Q: What is the target?

A: It is an EH domain of END3, an actin cytoskeleton-regulatory complex protein from Eremothecium gossypii.

Q: The target sequence is: EIKKYWQIFSGLSPSDNKVTHDQVAPILHNSKLEAGVLGKIWFLSDIDGDGNLDFEEFVICMRLIFDMVNQNITAVPDELPDWLVPGSKVE

The starting nanobody is: QLQLVESGGGLVQAGGSLRLSCTASGSSPLMGWFRQGPGKEREFVAVISKIGGTTYYVDSVKGRFTISRDNAKNTLYLQMNSLKSEDTAVYYCAALSSDGRVSIYWGKGTRVTVSS

Computed backbone of the complex, before any changes:
């Protein structure tokens, strides 16, 4: 699963190992999720608040999209579960 | 806990302008605005990062709305121009936590009504 996300991330042509919202936007749009849902997913993914996603943040974004699309969750939570929070991003 | 207080909502005629403000009790790496129209789900409007001030807007407001923040005052703004009736909603301030958990905190909302 992580290998698949890495292939997708690399295919977006990251700059300084980060991807912009514009680079991720086609993936967000193709999910067919509503804009409010996608905005919330982005909010929970950009943990550093720098307007871009590194790979760890990209994985959060992809996992939340996957779980919503496959109905593993019915709503994006207001808080990330601990297992999804990257260790490098915890203060 | 991070607390958010919105202000600046009101009644305005179509084509008019309003400026919303949101004061946070502390710093946040990511702040933004969401809105909930009558009978609708809460939807994303705009976001601005603390570092670099990078912005992103939903397509329906691009060119009309401008998000900004004053990091020294922990204050978020939304300048809304060329308002349309479909912009009528309760506007919520949102902020990402920085306290070891990754959570979204929400304000109470400020109502914007755009009359035709």
């Amino acid at each position: 699963e992580i290998k698949k996300y890495w292939q997708i991330f690399s295919g977006l042509s990251p700059s300084d190992n980060k991807v912009t919202h514009d680079q991720v936007a086609p993936i967000l749009h193709n999910s067919k999720l509503e804009a409010g849902v996608l905005g919330k997913i982005w909010f929970l993914s950009d943990i550093d608040g720098d307007g871009n996603l590194d790979f760890e943040e990209f994985v959060i974004c992809m996992r939340l999209i996957f779980d919503m699309v496959n109905q593993n969750i019915t709503a994006v939570p207001d808080e990330l579960p601990d297992w999804l929070v990257p260790g490098s991003k915890v203060e | 806990q991070l607390q958010l207080v919105e202000s600046g909502g009101g009644l305005v005629q179509a084509g008019g302008s309003l400026r919303l403000s949101c004061t946070a009790s502390g710093s946040s790496p990511l702040m933004g605005w969401f809105r909930q129209g009558p009978g609708k789900e809460r939807e994303f409007v705009a976001v601005i990062s603390k570092i670099g001030g990078t912005t992103y807007y939903v397509d329906s407001v691009k060119g009309r709305f401008t998000i900004s923040r004053d990091n020294a005052k922990n204050t978020l703004y939304l300048q809304m121009n060329s308002l349309k009736s479909e912009d009528t909603a309760v506007y919520y301030c949102a902020a990402l936590s920085s306290d070891g958990r990754v959570s979204i905190y929400w304000g109470k909302g400020t109502r914007v009504t755009v009359s035709s």

Where do they meet?

A: The modelled site spans the target's helical Phe43 and Leu44, its Asp46 to Gly51 loop, and parts of the stretch from Asp78 to Glu91. Numbering is sequential along each chain, with no antibody scheme. All structures and effects on binding here are computed rather than measured.

Q: Assess whether Leu30Asn, Thr54Ser and Ser98Val together damage binding.

A: Leu30 rests on target Phe43, Thr54 on target Gly51, and Ser98 grazes target Glu91. The mutations do no damage; predicted binding improves greatly, and this variant becomes the baseline. Asn30 keeps the Phe43 contact and hydrogen-bonds to the target backbone at Phe43 and Asp46. Val98 meets target Ile47 and Val90, while Ser54 loosens and binder Leu96 leaves Ile47. The new hydrogen bonds and nonpolar packing may both help, but no single mutation can be credited.

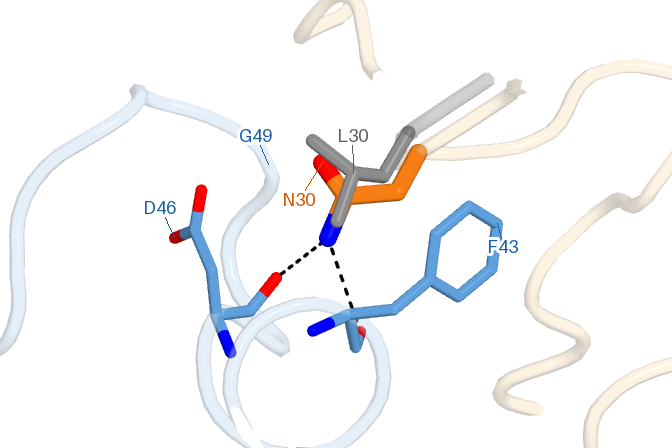
Leu30Asn is shown with the old side chain gray, the new one orange, and target Phe43, Asp46 and Gly49 blue. Here and below, any dashes link polar atoms that lie close in one sampled model; the text follows the consensus of the predictions, so the two can differ.

Q: Does Ser103Thr favor or disfavor binding?

A: Ser103 lies against target Glu79. The mutation is predicted to do neither, so the baseline stands. Thr103 adds a hydrogen bond to Glu79, apparently worth little.

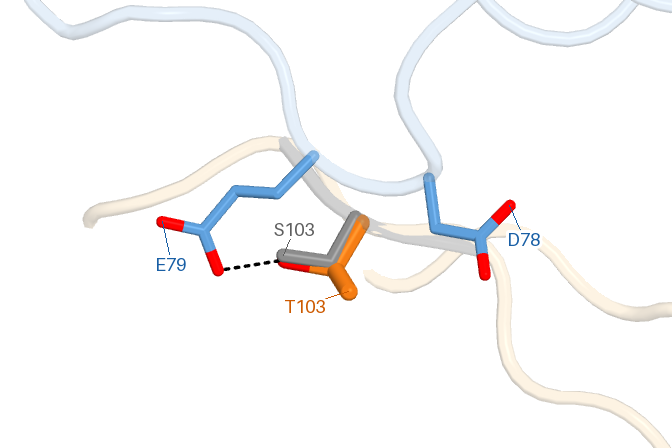
Ser103Thr is shown beside target Asp78 and Glu79.

Q: Would Asn30Thr, Asp99His and Ser103Asn hurt how the binder sticks?

A: Asn30 bonds to the target backbone, Asp99 has no steady partner, and Ser103 touches target Glu79. No real effect is predicted, and the variant is set aside. Thr30 retains packing with target Phe43 and the bond to target Asp46, His99 grazes target Glu91, and Asn103 stays on Glu79. The main contacts largely survive, which may explain the tie.

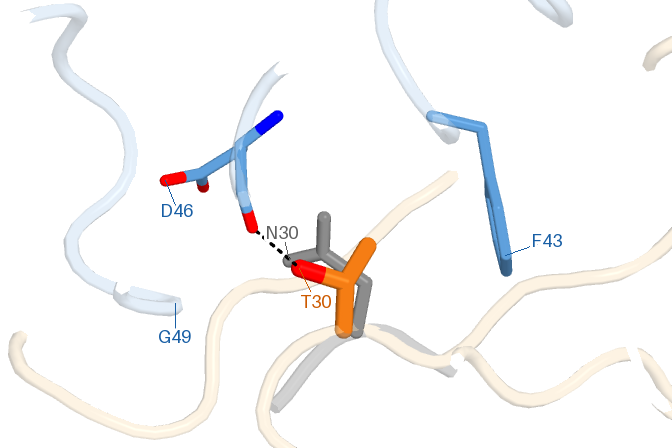
Asn30Thr is shown with target Phe43, Asp46 and Gly49.

Q: True or false: relative to the baseline, Pro29His would favor binding.

A: Pro29 skims target Ile47, Asp48 and Gly49. False; it is predicted to disfavor binding, so proline stays. His29 bonds to the Ile47 backbone and contacts Asp48, but neighboring Asn30 rearranges its contacts and loses its bond to target Phe43. Proline's rigidity may help position this binder loop.

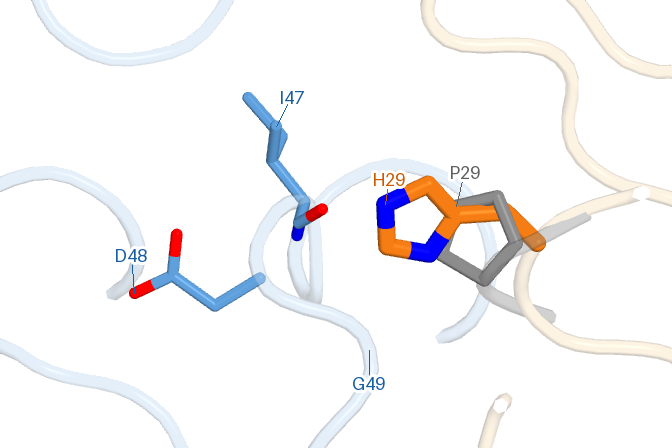
Pro29His is shown with target Ile47, Asp48 and Gly49.

Q: Assess whether Gly52Asp damages binding.

A: Gly52 has no lasting target contact. The mutation does damage; predicted binding suffers, and it is dropped. Asp52 brushes target Asp50, and binder Ile51 loses its backbone bond to target Gly49. Charge repulsion or the loss of glycine's flexibility could be responsible.

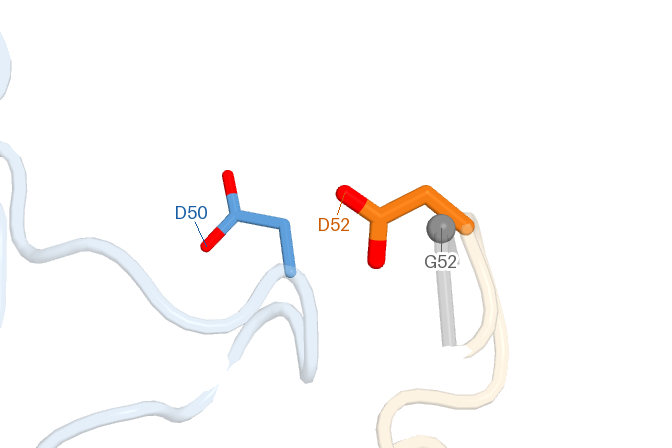
Gly52Asp is shown near target Asp50.

Q: Comment on whether Ile51Ser, Arg101Phe and Ser103Arg favor or disfavor binding.

A: Ile51 touches target Asp50 and shares a backbone bond with target Gly49. Arg101 and Ser103 contact target Glu79, the arginine through a salt bridge. Together the mutations are predicted to do neither, leaving the baseline in place. Ser51 disengages and the bridge disappears, though Phe101 and Arg103 both lie on Glu79. New bonds from binder Asn30 and Lys50 to the target backbone may compensate.

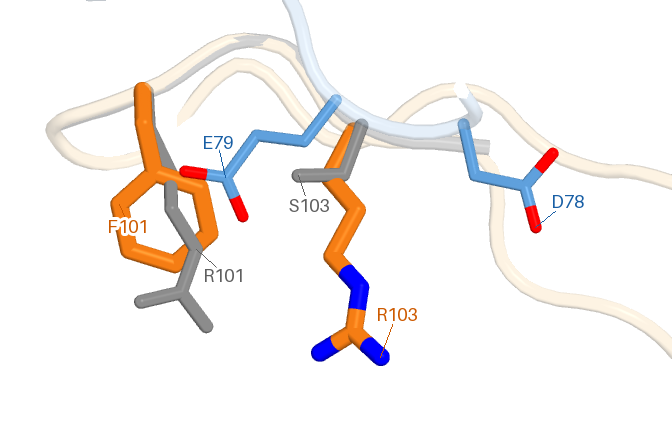
Arg101Phe and Ser103Arg are shown with target Asp78 and Glu79.

Q: Would Asp99Arg hurt the binder's hold?

A: Asp99 lacks a steady target partner. No, the predicted hold is about the same, and aspartate stays. Arg99 forms a salt bridge with target Glu91, while binder Val98 gains a backbone bond there but leaves target Val90. A bridge to the end of the target chain may be too mobile to add much.

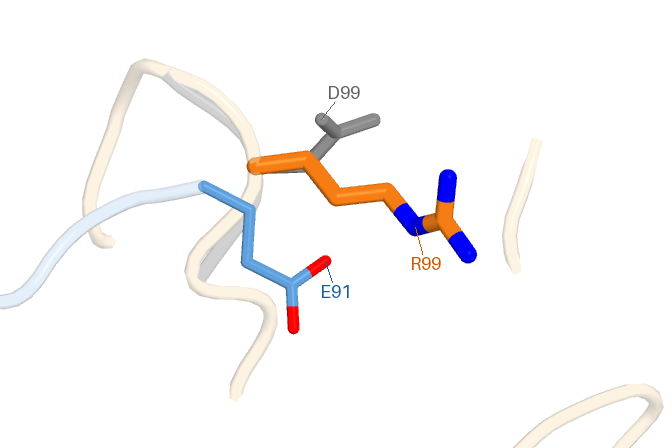
Asp99Arg is shown with target Glu91.

Q: True or false: Ala95Ile would favor binding over the baseline.

A: Ala95 only just reaches target Phe43. False; computed binding worsens, so alanine remains. Ile95 makes no better contact, and binder Arg101 loses its salt bridge with target Glu79. The extra bulk may shift the binder loop that follows.

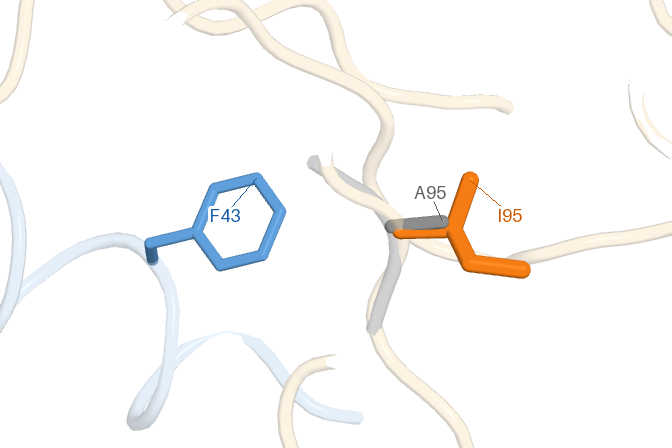
Ala95Ile is shown near target Phe43.

Q: Assess whether Val98Ile, Asp99Glu and Ser103His damage binding.

A: Val98 contacts target Ile47 and Val90, Asp99 is unengaged, and Ser103 touches target Glu79. They don't; predicted binding is stable, and the baseline holds. Ile98 keeps Ile47 and forms a backbone bond with target Glu91, while His103 bonds to Glu79 and reaches target Asp78. Glu99 puts a like charge near Glu91, possibly offsetting those gains.

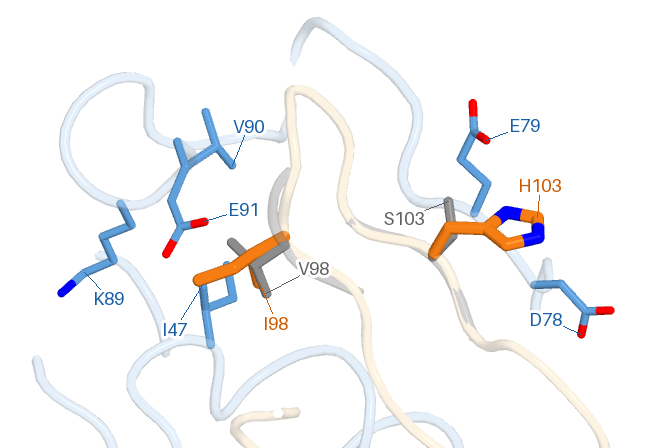
Val98Ile and Ser103His are shown with target Ile47, Asp78, Glu79, Val90 and Glu91.

Q: Does Lys50Tyr favor or disfavor binding?

A: Lys50 pairs backbone to backbone with target Gly49. Neither effect is predicted, so lysine stays. Tyr50 makes the same bond, which suggests the main chain matters more here than the side chain.

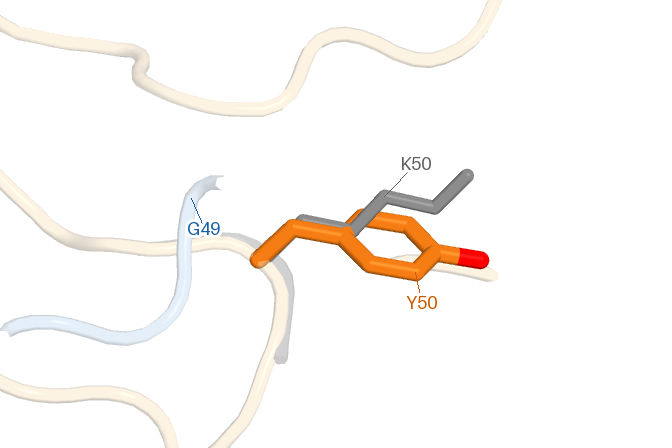
Lys50Tyr is shown beside target Gly49.

Q: Would Ala94Ile hurt how the binder sticks?

A: Ala94 sits against target Phe43. Yes, it is predicted to hurt, and it is not kept. Ile94 still touches that ring, but binder Phe34 loses it, and binder Phe44 and Trp106 part from target Gly36 and Asp78, respectively. The larger side chain probably crowds a snug pocket.

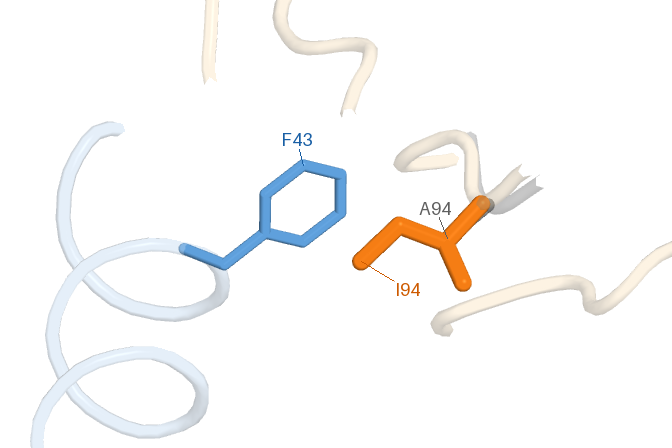
Ala94Ile is shown with target Phe43.

Q: True or false: Val98Leu would favor binding.

A: Val98 lies against target Ile47 and Val90. False; predicted binding is unaffected, and valine remains. Leu98 keeps Ile47 but not Val90, and binder Arg101 gains a salt bridge with target Asp82. Similar nonpolar side chains seem interchangeable here.

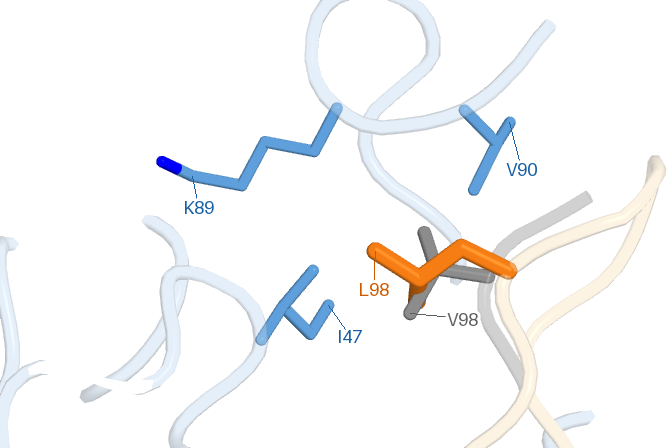
Val98Leu is shown with target Ile47, Lys89 and Val90.

Q: Assess whether Ser49Lys damages binding.

A: Binder Ser49 nestles against target Gly49 and Asp50. It does; modelled binding suffers, so serine stays. Lys49 gains a salt bridge with target Asp46, but binder Lys50 loses its backbone bond to target Gly49, and binder Phe34 leaves target Phe43. Fitting the long side chain probably costs more than the bridge returns.

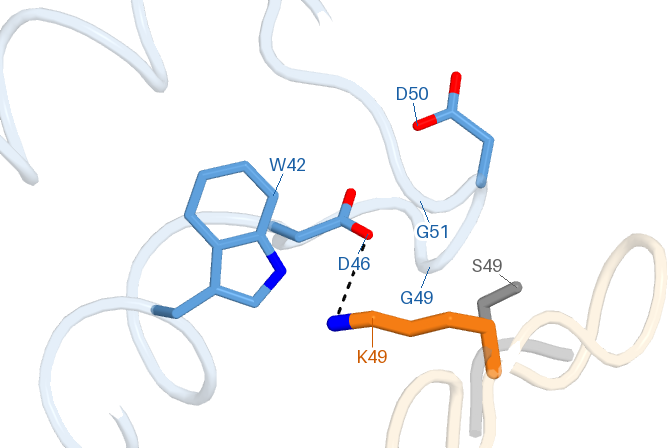
Ser49Lys is shown with target Trp42, Asp46, Gly49, Asp50 and Gly51.

Q: Comment on whether Ser54His, Tyr56Gln and Val102Leu favor or disfavor binding.

A: Ser54 skims target Asp50 and Gly51, Tyr56 rests on target His21, and Val102 contacts target Ile47, Leu80 and Val85. The set is predicted to do neither and is not adopted. His54 bonds to the Asp50 backbone, Gln56 bonds to His21, and Leu102 preserves valine's contacts. Binder Val98 loses Ile47, perhaps cancelling any gain.

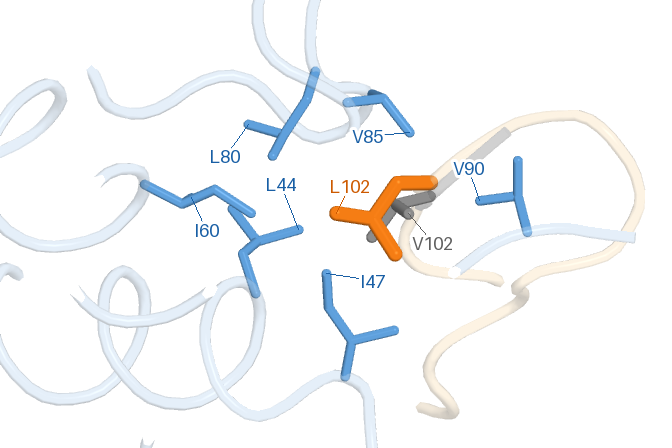
Val102Leu is shown among target Leu44, Ile47, Ile60, Leu80, Val85 and Val90.

Q: Would Tyr56Leu hurt the binder's hold?

A: Tyr56 leans on target His21. No, it is predicted to help slightly, and this variant becomes the baseline. Leu56 keeps His21 and also reaches target Trp42, so added nonpolar contact is a plausible reason.

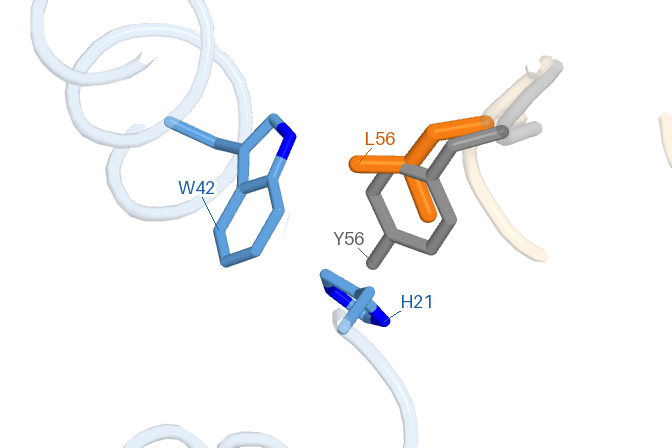
Tyr56Leu is shown with target His21 and Trp42.

Q: True or false: relative to that baseline, Gly100Tyr would favor binding.

A: Gly100 grazes target Val90. True; predicted binding improves slightly, and the mutation is kept. Tyr100 only brushes target Val85, Val90 and Glu91, which explains little. Binder Asp99 gains a backbone bond with Glu91, so the benefit may be indirect.

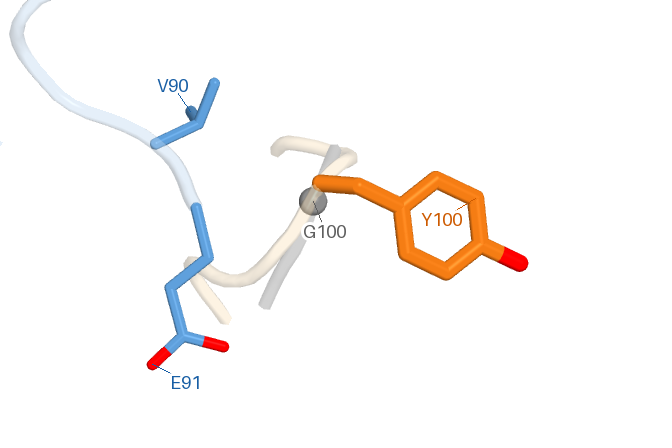
Gly100Tyr is shown near target Val90 and Glu91.

Q: Which design is best overall?

A: The one carrying Leu30Asn, Thr54Ser, Tyr56Leu, Ser98Val and Gly100Tyr. It is predicted to bind far better than the start, with a confidently modelled interface.

Its sequence is: QLQLVESGGGLVQAGGSLRLSCTASGSSPNMGWFRQGPGKEREFVAVISKIGGSTLYVDSVKGRFTISRDNAKNTLYLQMNSLKSEDTAVYYCAALSVDYRVSIYWGKGTRVTVSS

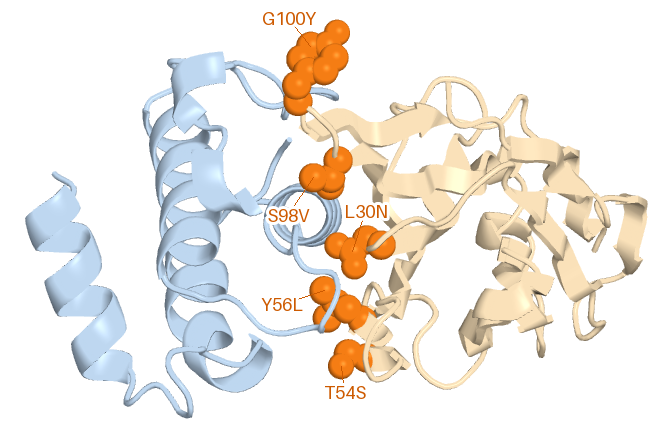
The whole final complex is shown with the target pale blue, the binder pale orange, and side chains that differ from the start as orange spheres.

Q: What does this target want from a binder?

A: The predictions favor a close nonpolar fit around target Phe43, supplied by binder Phe34, Val47, Ala94, Leu96 and Ile104. They also favor aliphatic side chains at binder positions 98 and 102, near target Ile47, and slightly prefer leucine to tyrosine at 56, against target His21 and Trp42.

The target's backbone offers further grip. A small polar residue at binder position 30 bonds to it, though that benefit is never isolated, as do the main chains of binder residues 50, 51, 99, 102 and 104. Tyrosine at 100 helps a little, while binder positions 50, 99 and 103 tolerate varied side chains.

The predictions argue against added bulk at binder Ser49, Ala94 and Ala95, histidine in place of Pro29, and aspartate in place of Gly52 beside the target's acidic loop. An extra salt bridge or hydrogen bond does not reliably improve predicted binding, especially when it disturbs the existing fit.